# Reading side-chain swaps in a nanobody against a DUF3489 protein

The target is a DUF3489 domain-containing protein from Caulobacteraceae.

Target sequence: MMNQNNMKPAGEGASQPARFSKISQVVALLRRPEGATAAQIMAATGWQAHSVRGAIAGQIRKKLGLTVATEKVGGLTVYRITAA

Starting nanobody, numbered sequentially rather than by an antibody scheme: EVQLLESGGGEVQPGGSLRLSCAASGFTVSNYIMSWYRQAPGKQREWVSTILPDGSINYAESVKGRFTISRDNAKNTLYLQMSSLRAEDTAVYYCAKYDFGPGGSRPGGVREYWGQGTLVTVKP

Every structure here, like every gain, loss or neutral effect, is a computational estimate rather than a measurement.

## 1. S35N

With S35N, in CDR1, predicted affinity decreases sharply. The binder's Ser35 only grazes target Gly74, and the mutant cannot be placed on the target with confidence. Asparagine is longer and carries an amide, so a likely reading is that there is little spare room beside this target loop. The starting design remains the parent sequence.

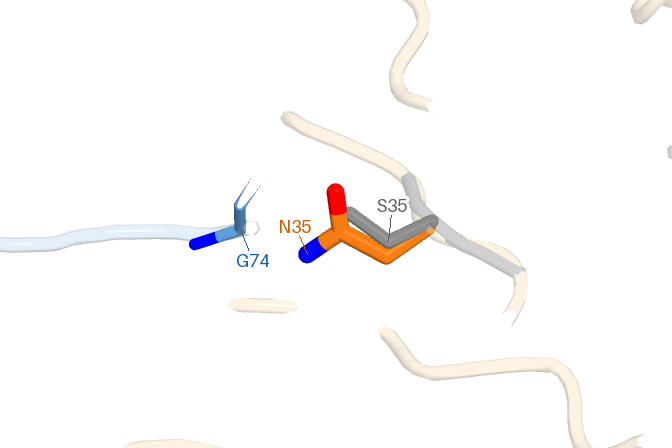
S35N laid onto the parent's pose near target Gly74, with the old side chain in gray, the new one in orange and the target in blue. In every panel, a dashed line is a polar contact in that particular model; a bond that most other predictions lack is treated as absent in the text.

## 2. I57T

The CDR2 swap I57T is predicted to be harmless, but brings no gain. Neither isoleucine nor the smaller, polar threonine keeps a contact with the target, which probably explains the tolerance. Binder Leu52 picks up contacts with target Gln40 and Leu76 without shifting the outcome, and the parent sequence stays.

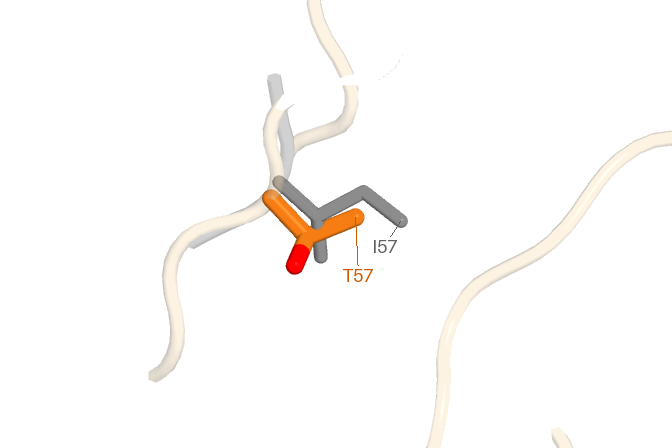
I57T, with no target residue close enough to be drawn.

## 3. G104S

G104S, in CDR3, leaves predicted affinity about where it is. Binder Gly104 hydrogen-bonds to target Arg80 through its backbone, and serine does the same. The bond needs no side chain, and the loop apparently has room for a small one. The swap is not kept.

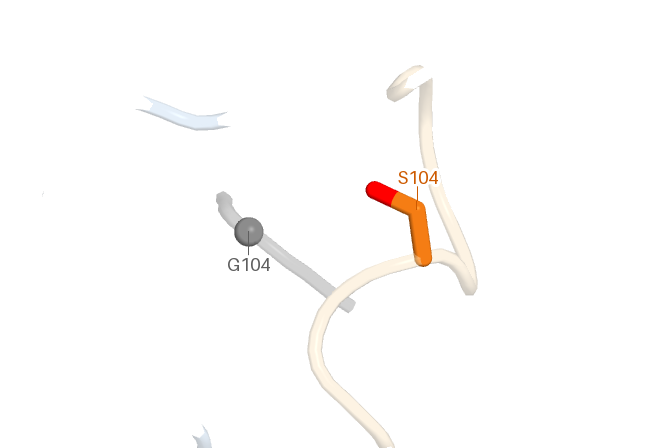
G104S, with the parent laid onto the mutant's pose and no target residue near enough to show.

## 4. I33L

The CDR1 mutant I33L is predicted to bind more tightly and becomes the parent sequence. Binder Ile33 rests against target Glu34 and Val73, whereas leucine keeps only Val73, which binder Val110 now also contacts. Moving the side-chain branch one carbon outward may let the binder settle more snugly around that hydrophobic valine.

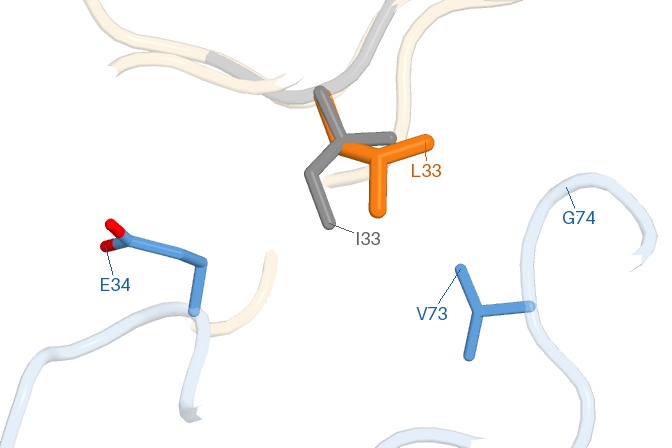
I33L beside target Glu34, Val73 and Gly74.

## 5. S35D/S56A

Pairing a CDR1 swap with a CDR2 swap, S35D/S56A gives a large predicted loss and is dropped. In the parent sequence, Ser35 brushes target Gly74, while Ser56 lies against target Gln40 and hydrogen-bonds to it. No reliable complex emerges for the mutant.

Alanine lacks serine's hydroxyl, and aspartate brings bulk and charge to the position that rejects asparagine. That makes S35D the stronger suspect, although neither swap is tested alone.

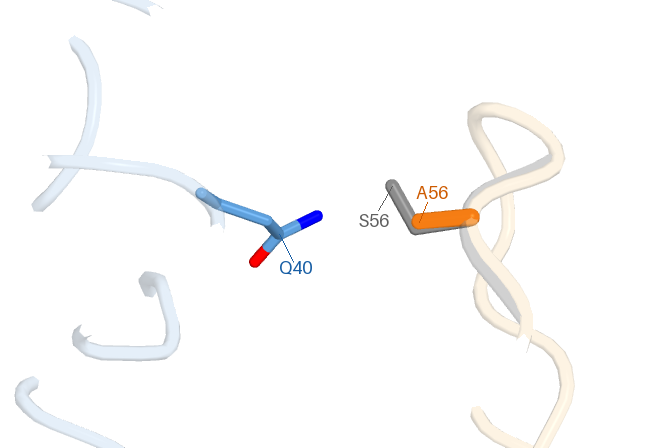
S56A laid onto the parent's pose, next to target Gln40.

## 6. P53I

Predicted affinity increases with P53I, in CDR2, and the swap joins I33L in the parent sequence. Both proline and isoleucine sit against target Glu34, so the visible differences lie nearby. Binder Leu52 gains contacts with target Gln40 and Leu76, while binder Asp54 loses its salt bridge to target Arg32 and binder Ser56 its hydrogen bond to Gln40.

Removing the proline ring may free CDR2 to pack better. The Leu52 contacts are unlikely to be the whole reason, since they also appear in the neutral I57T mutant.

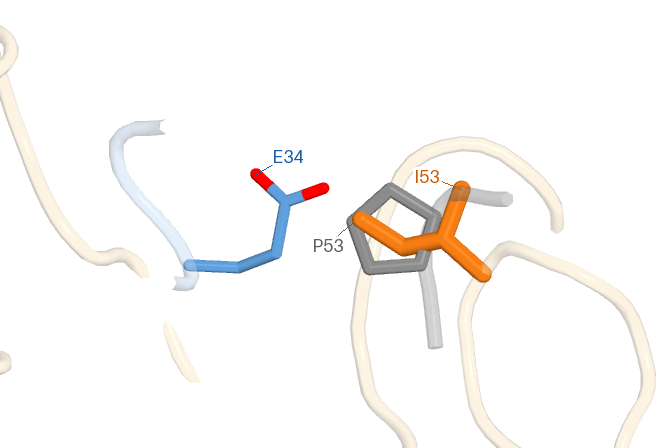
P53I beside target Glu34.

## 7. G103V

For G103V, in CDR3, the predicted effect is neutral. Binder Gly103 skims target Arg31 and Pro33, and valine makes a firmer contact with Pro33. Valine against a proline ring is reasonable hydrophobic chemistry, but the benefit may be too small to matter, or offset by restricting the loop. Glycine stays.

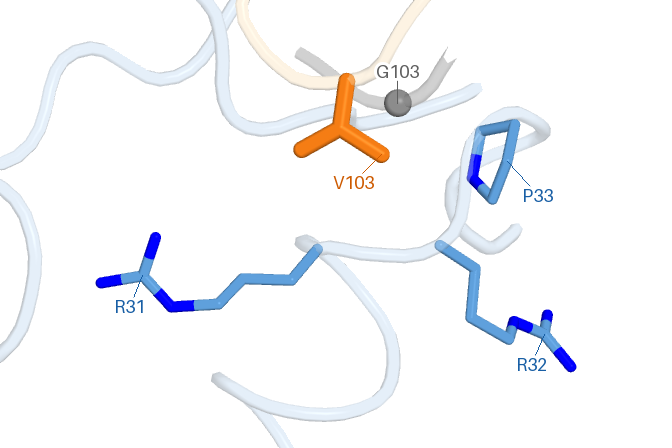
G103V with target Arg31, Arg32 and Pro33.

## 8. I53E/S56R

The CDR2 double mutant I53E/S56R is predicted to bind far more weakly and is set aside. The parent's Ile53 leans on target Glu34, and its Ser56 just reaches target Gln40; the mutant has no convincing bound arrangement. A glutamate facing Glu34 would be expected to repel it, and a long arginine could crowd the area around Gln40. Either or both could be responsible.

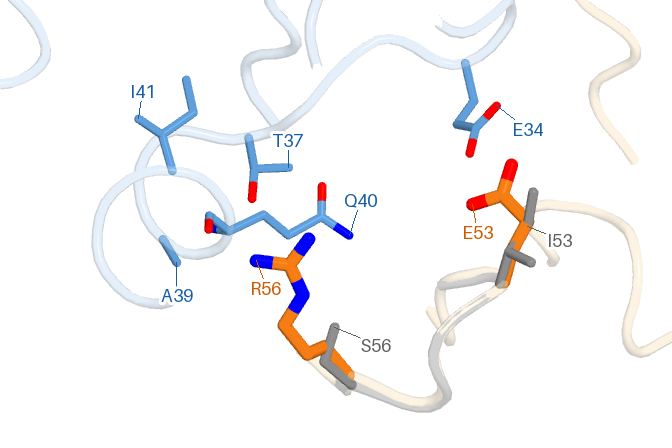
I53E/S56R laid onto the parent's pose, with target residues including Glu34, Thr37 and Gln40.

## 9. P107Q

P107Q, in CDR3, produces neither a predicted gain nor a loss, so it is not adopted. Binder Pro107 lies on target Ala69 and Thr82, while the flexible, polar glutamine finds no lasting partner. Since those contacts go at no evident cost, they probably contribute little.

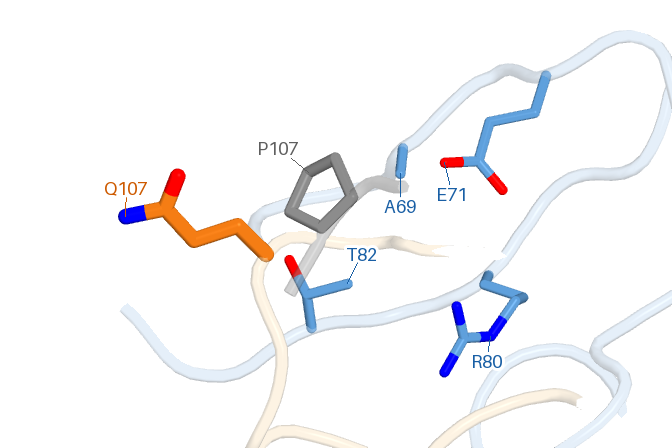
P107Q near target Ala69, Glu71, Arg80 and Thr82.

## 10. N58G

The predicted effect of N58G, in CDR2, is negative. Binder Asn58 sits against target Leu76, and glycine has no side chain to take its place. Binder Leu33 gains a contact with target Glu34, which does not make up the difference. Even a polar side chain can help cover a hydrophobic residue, and glycine may also loosen the backbone. Asn58 is retained.

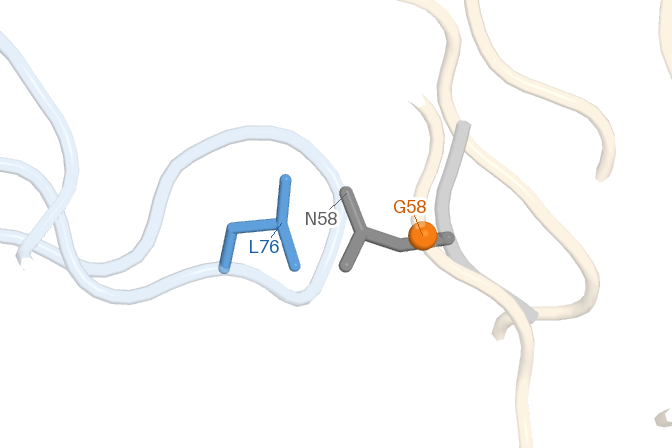
N58G beside target Leu76.

## 11. L33I/I57T

L33I/I57T, which restores the original CDR1 residue and repeats a CDR2 swap, gives a predicted gain and becomes the parent sequence. Binder Leu33 by now only brushes target Val73 and Gly74, whereas isoleucine fits against Glu34 and Val73. Binder position 57 still has no stable contact. Elsewhere, binder Tyr98 gains a hydrogen bond to the backbone of target Gly74, and binder Ser105 bonds backbone to backbone with target Ala83.

Leucine is the preferred residue in mutant 4, so context seems to matter, perhaps because Ile53 now shares the area around Glu34. The gain cannot be assigned to either swap alone.

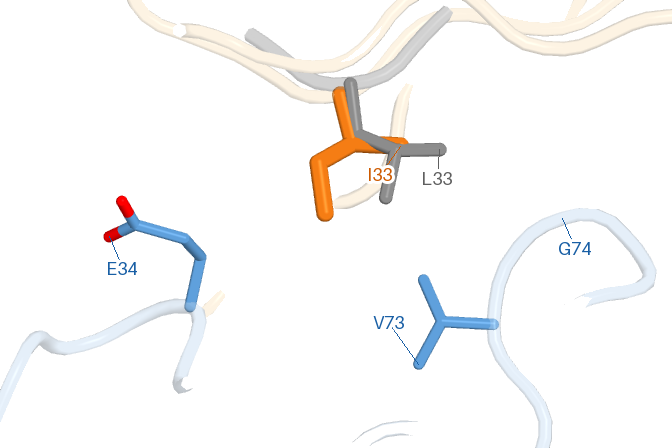
L33I with target Glu34, Val73 and Gly74.

## 12. I53Y

I53Y, in CDR2, is predicted to be very harmful, and Ile53 stays. Tyrosine contacts target Glu34 just as isoleucine does, so the contacts do not explain the drop. One possibility is that a large, flat ring fits poorly where the more compact proline and isoleucine are accommodated.

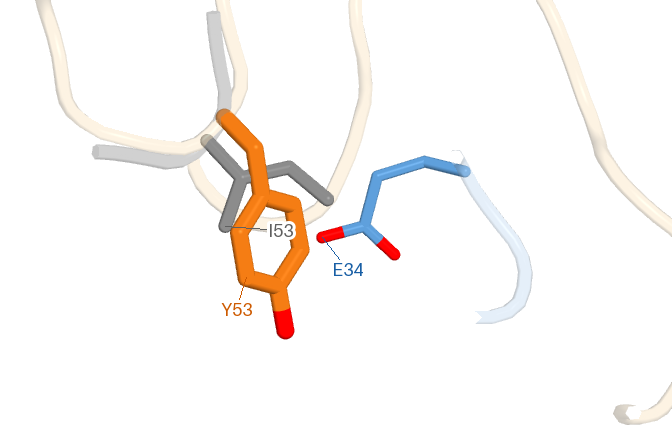
I53Y next to target Glu34.

## 13. P107H

Predicted affinity holds roughly steady with P107H, in CDR3, and the parent sequence is unchanged. Histidine gives up proline's contacts with target Ala69 and Thr82. Two backbone hydrogen bonds also disappear, from binder Ser105 to target Ala83 and from binder Gly108 to target Glu71. Together with P107Q, this suggests a forgiving stretch of the loop.

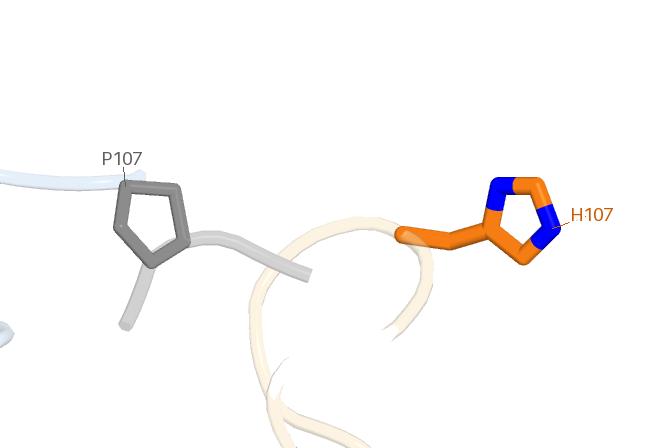
P107H, with the parent laid onto the mutant's pose and no target residue within drawing range.

## 14. F100W

The CDR3 swap F100W brings a predicted loss and is not kept. Binder Phe100 nestles among target Pro33, Glu34, Val73 and Arg80. Tryptophan keeps Val73 and Arg80, adds Glu71 and Val78, and hydrogen-bonds to the Glu34 backbone, but no longer packs against Pro33 or Glu34.

The backbone bonds from binder Ser105 and Gly108 also go, though P107H loses them without penalty. The likelier problem is that the larger ring sits differently in a site that suits phenylalanine.

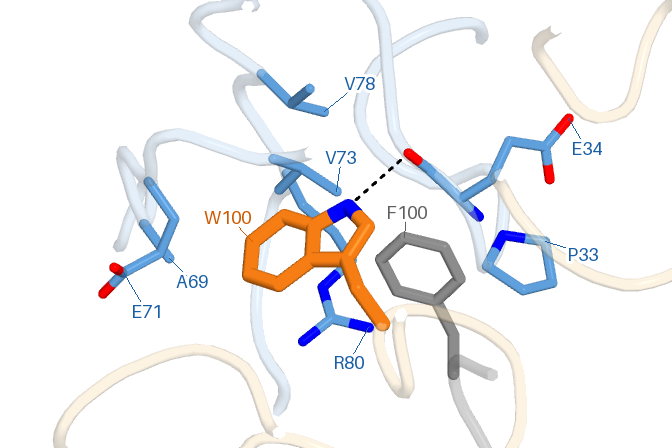
F100W among target residues including Pro33, Glu34, Glu71, Val73, Val78 and Arg80.

## 15. I53P/Y98F

With I53P/Y98F, spanning CDR2 and CDR3, predicted affinity decreases steeply, and the parent sequence stands. The parent's Ile53 contacts target Glu34, while its Tyr98 lies against target Val73 and Gly74 and hydrogen-bonds to the Gly74 backbone. The mutant cannot be positioned reliably.

Restoring proline undoes an earlier gain and probably accounts for some of the drop. However, this sequence differs from mutant 2, which does form a modelled complex, only by Y98F. That points to the tyrosine hydroxyl as an important anchor.

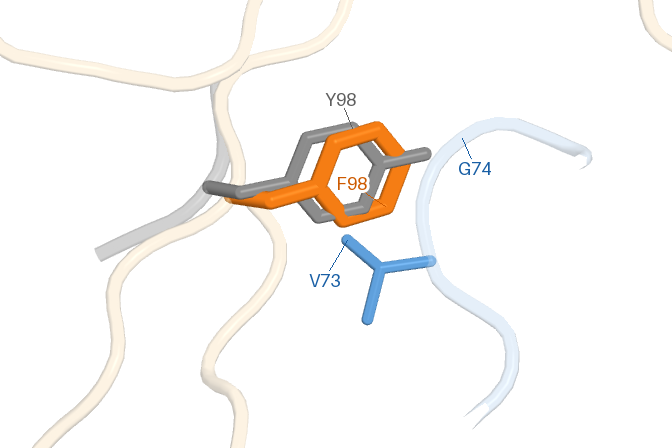
Y98F beside target Val73 and Gly74.

## 16. P107E/G108S

The neighboring CDR3 swaps P107E/G108S are predicted to be harmful and are discarded. Binder position 107 loses its contacts with target Ala69 and Thr82, and position 108 its backbone hydrogen bond to target Glu71. P107H sheds the same contacts harmlessly, so something else is probably involved. The new glutamate may be repelled by Glu71, or serine may hinder a backbone shape that glycine allows.

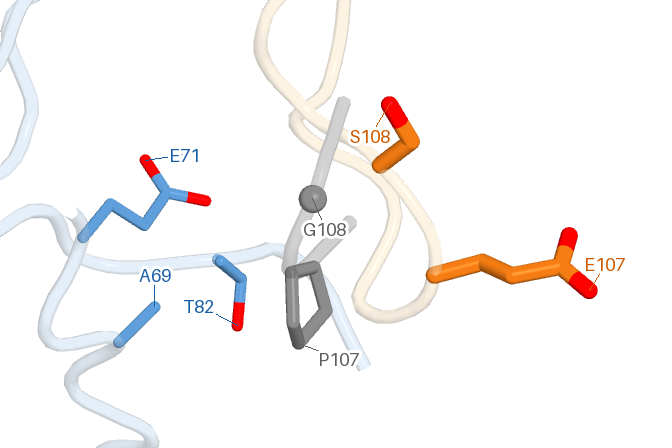
P107E/G108S near target Ala69, Glu71 and Thr82.

## 17. S105T

S105T, in CDR3, has a neutral predicted effect and is not carried forward. Binder Ser105 shares a backbone hydrogen bond with target Ala83, whereas threonine makes only a glancing contact. The bond from binder Gly108 to target Glu71 is lost too, and again both appear dispensable.

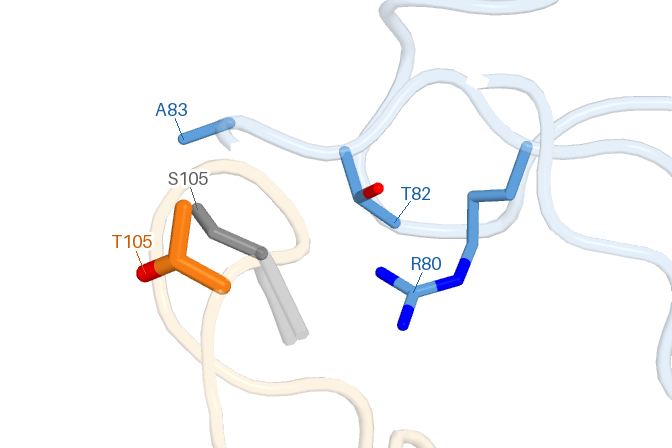
S105T with target Arg80, Thr82 and Ala83.

## The resulting design and what the target wants

The best design is mutant 11: EVQLLESGGGEVQPGGSLRLSCAASGFTVSNYIMSWYRQAPGKQREWVSTILIDGSTNYAESVKGRFTISRDNAKNTLYLQMSSLRAEDTAVYYCAKYDFGPGGSRPGGVREYWGQGTLVTVKP

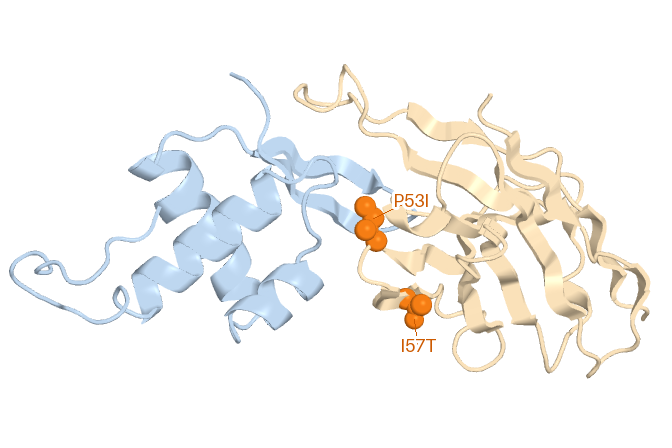
The whole final complex, with the target in pale blue, the binder in pale orange and the side chains changed by P53I/I57T as orange spheres.

This design is predicted to bind far more tightly than the starting nanobody, with moderate confidence in the modelled interface. Because position 33 returns to isoleucine, the net change is P53I/I57T. I57T alone is neutral, which points to P53I as the main source of the gain.

The predictions favor a binder that grips the target's Val73 to Leu76 segment with both packing and hydrogen bonds. Binder Trp47, Thr50 and Tyr98 all bond to the Gly74 backbone; the first two are untested, while position 98 appears to need its hydroxyl. Binder Leu52 and Asn58 help cover Leu76. Toward target Pro33, Glu34 and Val73, the favored binder residues are phenylalanine at 100, isoleucine at 53 and a branched aliphatic side chain at 33.

Binder residues 104 to 108 add mostly backbone contacts with target Glu71, Arg80 and Ala83. The single swaps tried at binder positions 57, 103, 104, 105 and 107 are tolerated without predicted benefit.

On the binder, the predictions argue against enlarging Ser35, putting bulkier aromatics at 53 or 100, and stripping the side chain from 58. Acidic residues facing target Glu34 or Glu71 also look unfavorable, although that evidence comes only from double mutants.